Biochemist: The target is the carrier domain of surfactin synthase subunit 2 from Bacillus subtilis: APETALEESLCRIWQKTLGIEAIGIDDNFFDLGGHSLKGMMLIANIQAELEKSVPLKALFEQPTVRQLAAYMEASA

The starting antibody Fv, numbered sequentially along its heavy (H:) and light (L:) chains, is: VH: EVKLVESGGGLVQPGGSLRLSCATSGFTLDKYLMAWVRQPPGKALEWLAFIVAPESVETTDYSASVKGRFTISRDNSQSILYLQMNTLRAEDSATYYCARFDVDDPEDKYWGQGTLVTVSA VL: QVLMTQTPLSLPVSLGDQASISCRSSQSVRNSNGDDLLEWYLQKPGQSPKLLIYKASNRASGVPDRFSGSGSGTDFTLKISRVEAEDLGVYYCFQDLYFSLTFGGGTKLEIK

Computed backbone of the complex, before any changes:
């Protein structure tokens, strides 16, 4: 379950991008049906909804909601 | 009918610049993930850059080989995708393609016919 | 970075022959849903690549049934049961599971 507002937002964005209803904050994007093109869309949705720029490489290296949220908070 | 037509290739000296254009028709350019891909003579295809703009907020990213030197952009009113290439090197010599990708449907991909860039002294 | 290795690099054939082209990835391209995100393209001289096979074994619309894809995980094969003149060109495998979209080095199908 999401523990922060950022994690809640990322869960919604994950769900929107992957077209799935349930996601845990420790689920790996690429294990949930993600791939490079959907990853590009995920990054774009983050920028559109949260006004935060996240390089695509960061998703590869931090592929869960928990990990990416921590990356984004550290980069603020 | 979806069409993509690249132009602007040519001969350029190392260190020079070119801007490639991709004229698009048959779809609304700003609704799709667009990319540039290149193919050096006799070698494999290499993706270079993408652009997508959900909710009209543009997001771009680049392969490591061109990041900092190349810029993808577009003019939605003219339906043209661009690739600005600066600080060109001999290894940038290739045929350059624009492409439209669909993130959910692998059959919904369209490619242009390519434009040749030759970087030589 | 996922490496995609194709063999052979050149495959000379006579028209009517069977052709078999191999693609090996350095990492599994199978996602958690069990789909292999592996595609095959044909690029004819002077043309852009055209999709033949997606998800390892599904023929794209309009692709003749003499083309078939097989394999899983890291090892994939494209077969052409009876080569026709229109099949000549360079074949590429392609993966899009991982971050960098990666094409194989190509296999040139040409007349003996």
């Amino acid at each position: 379950a999401p523990e922060t507002a950022l994690e809640e937002s990322l869960c919604r964005i994950w769900q929107k991008t992957l077209g799935i209803e349930a996601i845990g904050i420790d689920d790996n994007f690429f294990d949930l049906g993600g791939h490079s093109l959907k990853g590009m869309m995920l990054i774009a949705n983050i920028q559109a909804e949260l006004e935060k720029s996240v390089p695509l490489k960061a998703l590869f290296e931090q592929p869960t909601v928990r990990q990416l949220a921590a990356y984004m908070e550290a980069s603020a | 009918e979806v069409k993509l037509v690249e132009s602007g290739g040519g001969l350029v000296q190392p260190g020079g610049s070119l801007r490639l254009s991709c004229a698009t028709s048959g779809f609304t350019l700003d609704k799709y993930l667009m990319a540039w891909v290149r193919q050096p003579p006799g070698k494999a295809l290499e993706w270079l850059a993408f652009i997508v703009a959900p909710e009209s907020v543009e997001t771009t990213d680049y392969s490591a080989s061109v990041k900092g030197r190349f810029t993808i952009s577009r003019d939605n009113s003219q339906s043209i995708l661009y690739l600005q290439m600066n600080t060109l090197r001999a290894e940038d010599s290739a045929t350059y393609y624009c492409a439209r990708f669909d993130v959910d449907d692998p059959e919904d991909k369209y490619w242009g016919q390519g434009t040749l860039v030759t970087v030589s002294a | 970075q996922v490496l995609m290795t194709q063999t052979p690099l050149s495959l000379p054939v006579s028209l009517g022959d069977q052709a078999s082209i191999s693609c090996r990835s350095s990492q599994s391209v199978r996602n958690s849903n069990g789909d292999d995100l592996l595609e095959w393209y044909l690029q004819k001289p002077g043309q852009s690549p055209k999709l033949l096979i997606y998800k390892a074994s599904n023929r794209a619309s309009g692709v003749p049934d003499r083309f078939s894809g097989s394999g899983s995980g890291t090892d994939f094969t494209l077969k052409i049961s009876r080569v026709e003149a229109e099949d000549l060109g360079v074949y590429y495998c392609f993966q899009d599971l991982y971050f960098s979209l990666t094409f194989g080095g190509g296999t040139k199908l040409e007349i003996k």

Structural biologist: All structures and binding changes here come from computation, not measurement.

Biochemist: The first trial pairs H:P54A with L:F99Y. What do the old residues touch?

Structural biologist: H:P54 rests on the target's A44, and L:F99 on its L56, K57 and F60. Predicted binding is stronger, so this becomes the template, the design we build on. Alanine also reaches target N45, while tyrosine keeps the ring's contacts. Removing proline may relax CDR-H2, but either replacement could be responsible.

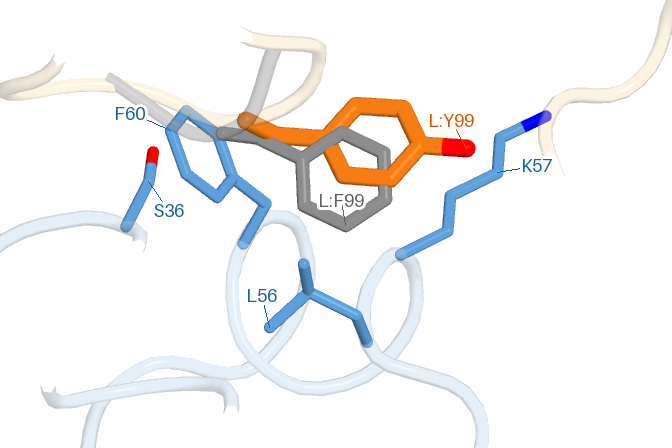
L:F99Y beside target S36, L56, K57 and F60, with the old side chain gray, the new one orange and the target blue. The close-ups each come from a single predicted structure, whose polar contacts are dashed; the discussion ignores those that don't recur across predictions.

Biochemist: Next come H:F101L, which sits against target L37, and L:S32A, where serine hydrogen-bonds to the backbone of target D31 and G33.

Structural biologist: Predicted binding is essentially unchanged, and the template stays. Leucine still covers L37, and alanine touches D31 without those bonds. Neither the ring nor the hydroxyl seems essential.

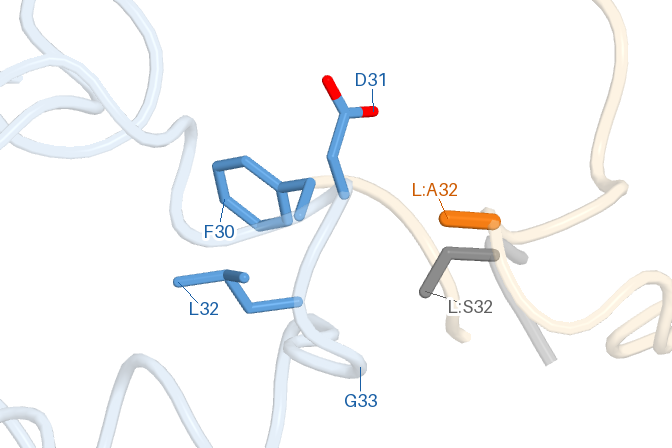
L:S32A with target F30, D31, L32 and G33.

Biochemist: What about H:T59G, H:V103P and L:L101I together?

Structural biologist: H:T59 touches the target's I43 and A44 and bonds to Q47; H:V103 meets H35 and L37; L:L101 lies on S36 and M40. Predicted binding is far weaker, with no reliable model of the complex. Glycine removes a side chain and proline constrains the backbone, but the cause is uncertain.

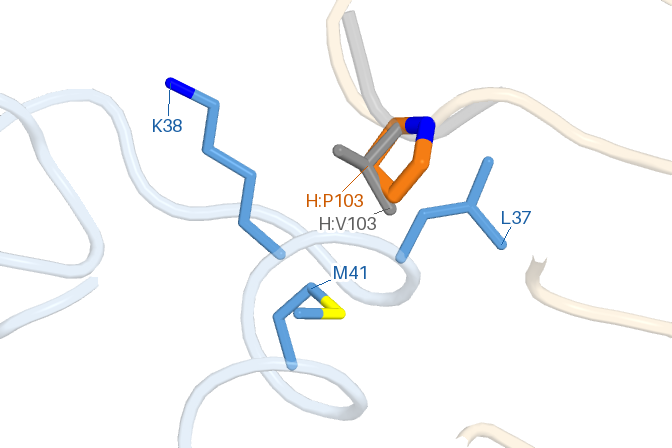
H:V103P with target L37, K38 and M41.

Biochemist: And H:F50Y, over target M40, with H:A54T, beside target A44 and N45?

Structural biologist: The prediction is weaker binding. Tyrosine stays on M40, while threonine trades alanine's packing for a hydrogen bond to N45, and H:T59 loses target I43. Added hydroxyls may cost more to bury than they repay.

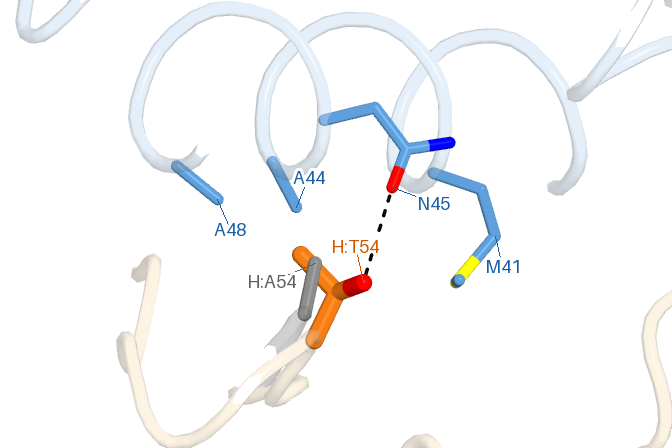
H:A54T with target M41, A44, N45 and A48.

Biochemist: Now take H:V52I, L:S32G and L:D96H.

Structural biologist: H:V52 only grazes the target's M40, M41 and A44, L:S32 bonds to D31 and G33, and L:D96 pairs backbones with S36. Predicted binding strengthens, and all three enter the template. Isoleucine reaches M41, histidine lies against H35, and glycine bonds to F30 backbone to backbone. L:N31 gains bonds to the target backbone at G33 and G34, suggesting glycine lets CDR-L1 settle closer. This apparently outweighs losing H:D104's salt bridge to target K38 and H:F101's contact with L37.

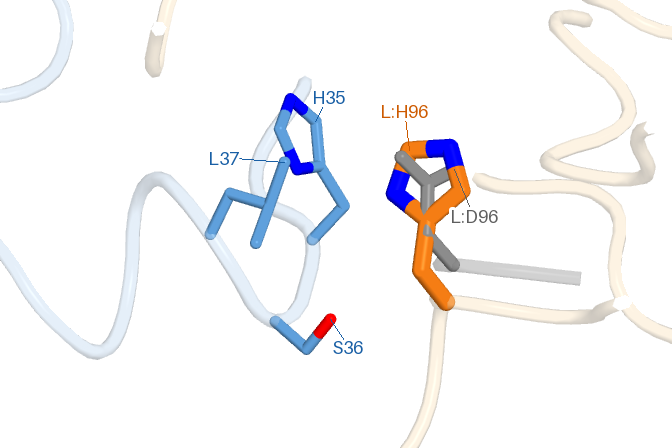
L:D96H with target H35, S36 and L37.

Biochemist: H:V57 lies on target Q47 and A48, and L:N33 on G33. How do H:V57Q and L:N33F fare?

Structural biologist: They weaken predicted binding. Both keep their partners, and phenylalanine adds target L32, so the contacts don't explain the loss.

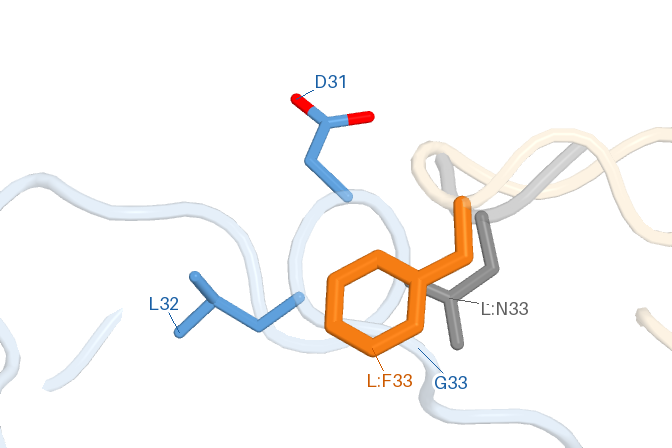
L:N33F with target D31, L32 and G33.

Biochemist: Suppose that valine becomes isoleucine, H:V57I, alongside H:L33F, where leucine touches target M40?

Structural biologist: Binding is predicted to be weaker. Isoleucine keeps valine's contacts and phenylalanine adds target L37. However, H:W47 leaves M40, L:Y99 leaves K57, and H:D61 loses its bond to the backbone of L56. Extra bulk may push those neighbors off the target.

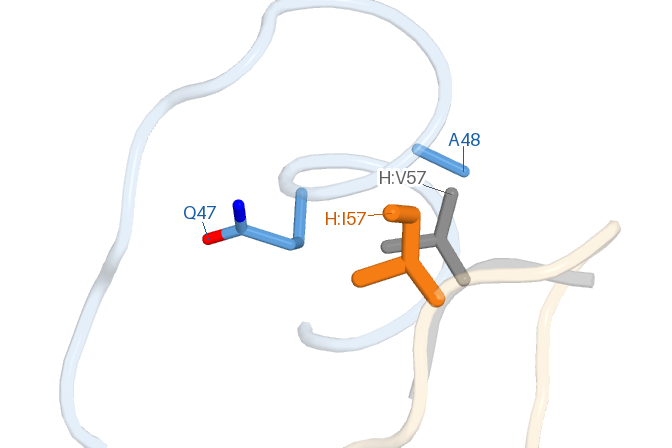
H:V57I with target Q47 and A48.

Biochemist: Then H:V103L, on target L37, and L:G32R, replacing the glycine bonded to target F30?

Structural biologist: Predicted binding is much weaker. Leucine adds target M41, arginine forms a salt bridge with D31, and the H:D104 bridge returns. But the F30 bond disappears, along with L:N31's hold on G33 and G34. Salt bridges seem a poor exchange for that backbone fit, though leucine may share the blame.

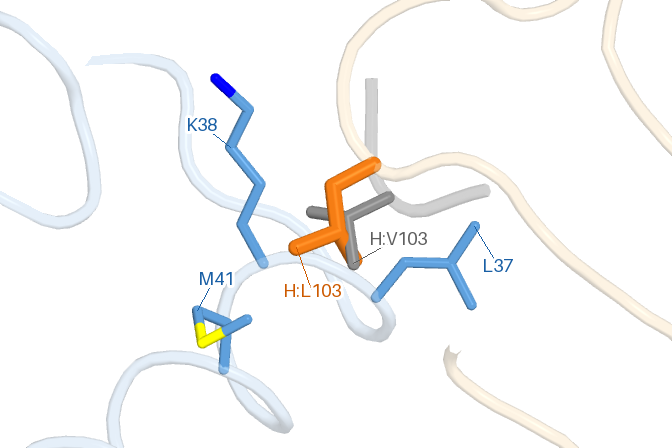
H:V103L with target L37, K38 and M41.

Biochemist: What of L:G32L at that same glycine, with L:L97M, where leucine touches target H35 and pairs backbones with S36?

Structural biologist: The pair gives weaker predicted binding. The new leucine touches target D31, and methionine swaps its predecessor's contacts for F30. The H:D104 bridge is back, but the F30 bond and L:N31's contacts vanish again, suggesting that a large side chain at L:32 displaces the loop.

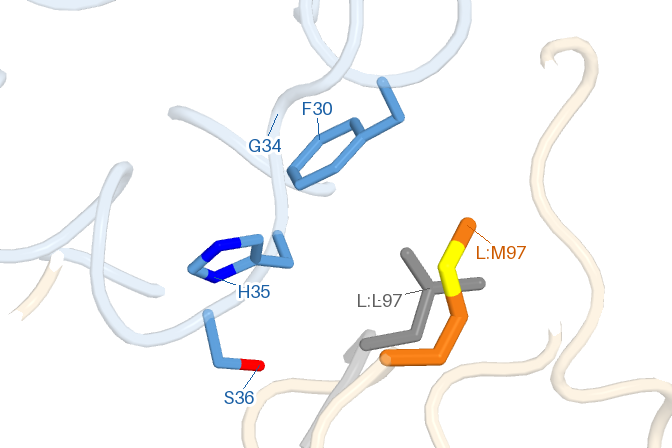
L:L97M with target F30, G34, H35 and S36.

Biochemist: H:A53 just brushes target M41, and H:V103 rests on L37. What happens with H:A53M and H:V103E?

Structural biologist: Predicted binding weakens. Methionine finds no lasting partner. Glutamate lies along target L37, K38 and M41, yet the salt bridge that forms with K38 comes from H:D104. A charge may be unwelcome on this largely hydrophobic patch.

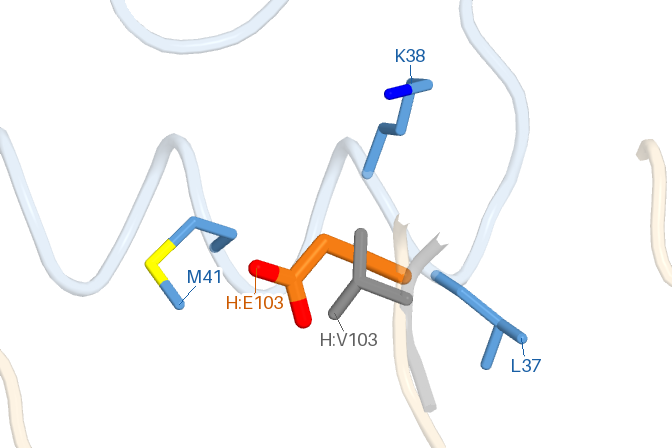
H:V103E with target L37, K38 and M41.

Biochemist: Consider H:F50V, H:I52F and H:E55F, all in CDR-H2.

Structural biologist: The first two positions cover target M40 and M41, while H:E55 touches A48 and forms a salt bridge with K16. Predicted binding is far weaker, and the antibody cannot be placed with confidence. Moving bulk around while removing a charge may spoil the loop's fit, but that is conjecture.

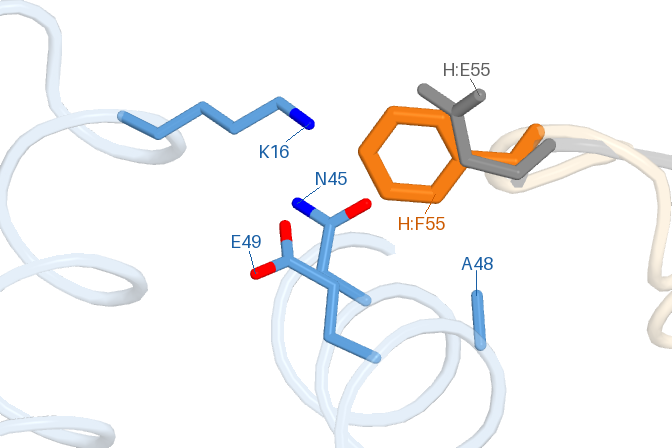
H:E55F with target K16, N45, A48 and E49.

Biochemist: How about L:N31D, at the asparagine bonded to target G33 and G34, with L:L101Y, on target S36 and M40?

Structural biologist: Much weaker binding is predicted. Aspartate hardly reaches the target loop, perhaps because it lacks asparagine's hydrogen-bond donor. Tyrosine bonds to S36 and touches L37 but gives up M40. L:N33 and L:H96 also lose packing, so both sites may suffer.

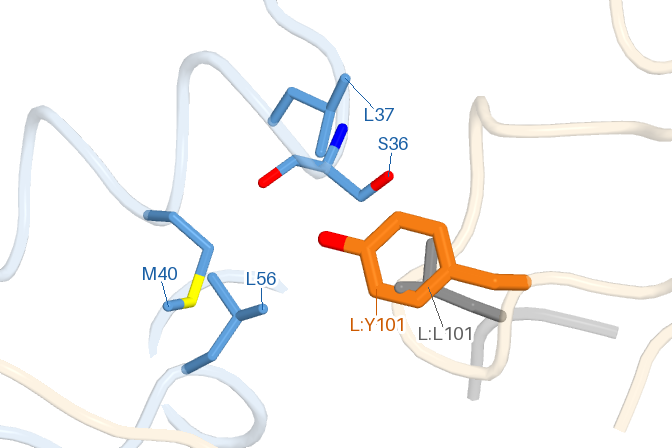
L:L101Y with target S36, L37, M40 and L56.

Biochemist: H:K109 has no consistent target contact, and L:Y98 leans on target F60. What do H:K109R and L:Y98G do?

Structural biologist: Predicted binding is stronger, and both join the template. Arginine only skims target L37. Glycine's backbone bonds to S36, and L:H96 gains L37, although L:L97 loses its backbone pairing with S36. CDR-L3 may be settling differently, but neither replacement can be credited alone.

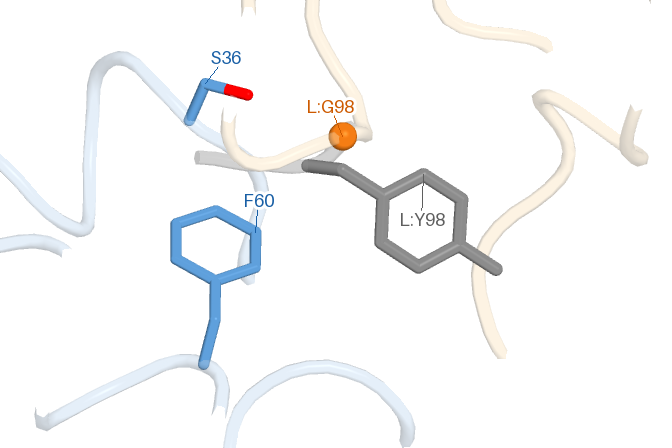
L:Y98G with target S36 and F60.

Biochemist: Next is H:V103T, where valine now touches target L37, K38 and M41, plus L:V29L, which is away from the interface.

Structural biologist: Predicted binding stays about level, so the template stands. Threonine keeps only L37, and leucine remains out of contact. Threonine's valine-like shape may be why it is tolerated.

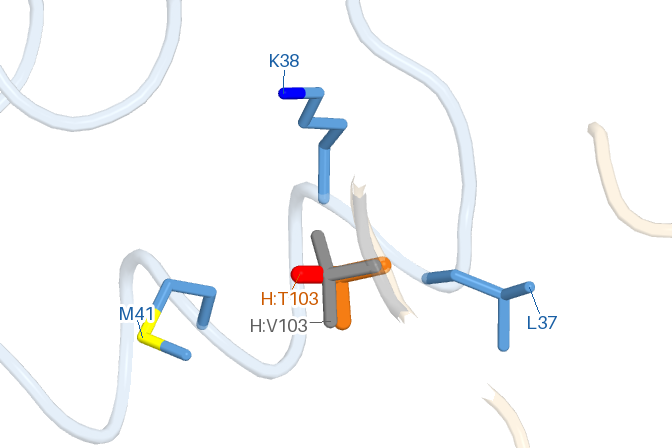
H:V103T with target L37, K38 and M41.

Biochemist: And L:L97I with L:G98F? Both old residues bond to target S36 through their backbones, and leucine touches H35.

Structural biologist: There is no clear change in predicted binding, and neither is kept. Those contacts persist, and H:F50 gains target L56. Both backbones bond regardless of these side chains, so glycine appears dispensable at L:98.

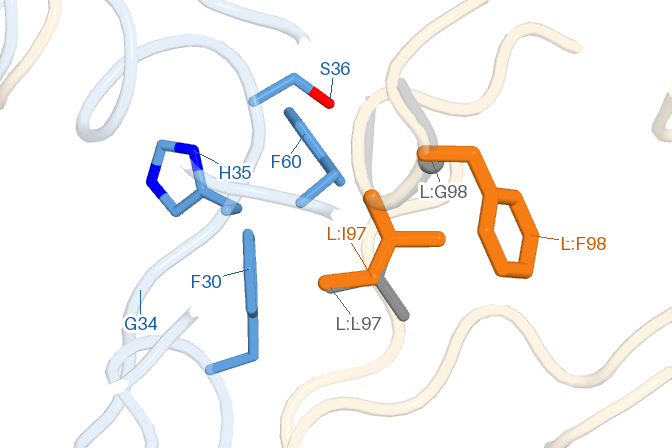
L:L97I and L:G98F with target F30, G34, H35, S36 and F60.

Biochemist: What about L:H96P, L:G98Y and L:Y99W?

Structural biologist: L:H96 engages the target's H35, S36 and L37, L:G98 bonds to S36, and L:Y99 covers L56, K57 and F60. Predicted binding is much the same, leaving the template in place. All three new residues bond to S36 through their backbones. Proline loses H35 and L37, tryptophan exchanges K57 for M40, and L:N31 loses part of its hold. Gains and losses may cancel.

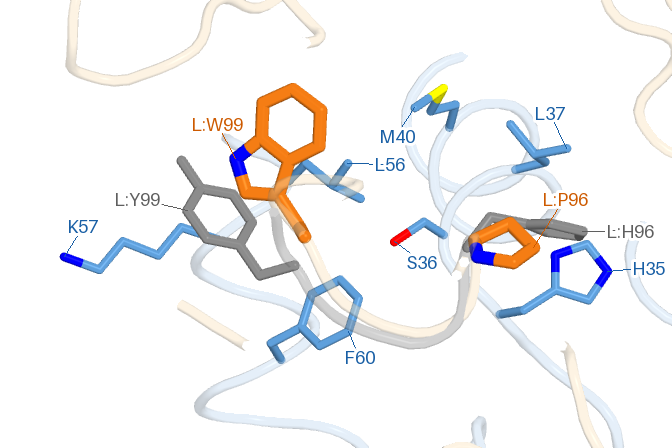
L:Y99W and L:H96P with target H35, S36, L37, M40, L56, K57 and F60.

Biochemist: Which design comes out best overall?

Structural biologist: The template carrying H:V52I, H:P54A, H:K109R, L:S32G, L:D96H, L:Y98G and L:F99Y. Its interface is confidently modelled, and its predicted binding is far stronger than the starting antibody's: VH: EVKLVESGGGLVQPGGSLRLSCATSGFTLDKYLMAWVRQPPGKALEWLAFIIAAESVETTDYSASVKGRFTISRDNSQSILYLQMNTLRAEDSATYYCARFDVDDPEDRYWGQGTLVTVSA VL: QVLMTQTPLSLPVSLGDQASISCRSSQSVRNGNGDDLLEWYLQKPGQSPKLLIYKASNRASGVPDRFSGSGSGTDFTLKISRVEAEDLGVYYCFQHLGYSLTFGGGTKLEIK

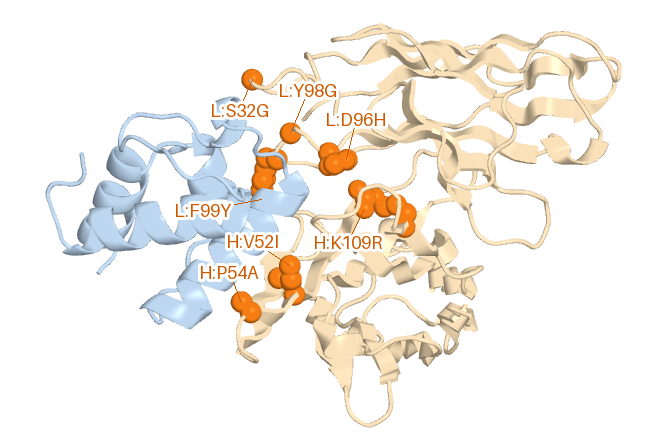
The whole final complex, with the target pale blue, the binder pale orange and side chains that differ from the start as orange spheres.

Biochemist: So what does this target want from a binder?

Structural biologist: The predictions favor a close backbone fit along the target's F30 to S36: asparagine at L:31, a tiny residue at L:32, and CDR-L3 backbone bonds to S36, with some freedom of side chain at L:96 to L:98. They favor hydrophobic cover for target L37, M40 and M41 from H:L33, H:F50, H:I52, H:V103 and L:L101, compact residues at H:54 and H:57 against A44 to A48, and an aromatic at L:99 over L56 and F60.

Although replacements always came in groups, the predictions argue against bulk at L:32 or H:33, aspartate at L:31, proline or charge at H:103, and giving up backbone bonds to gain salt bridges.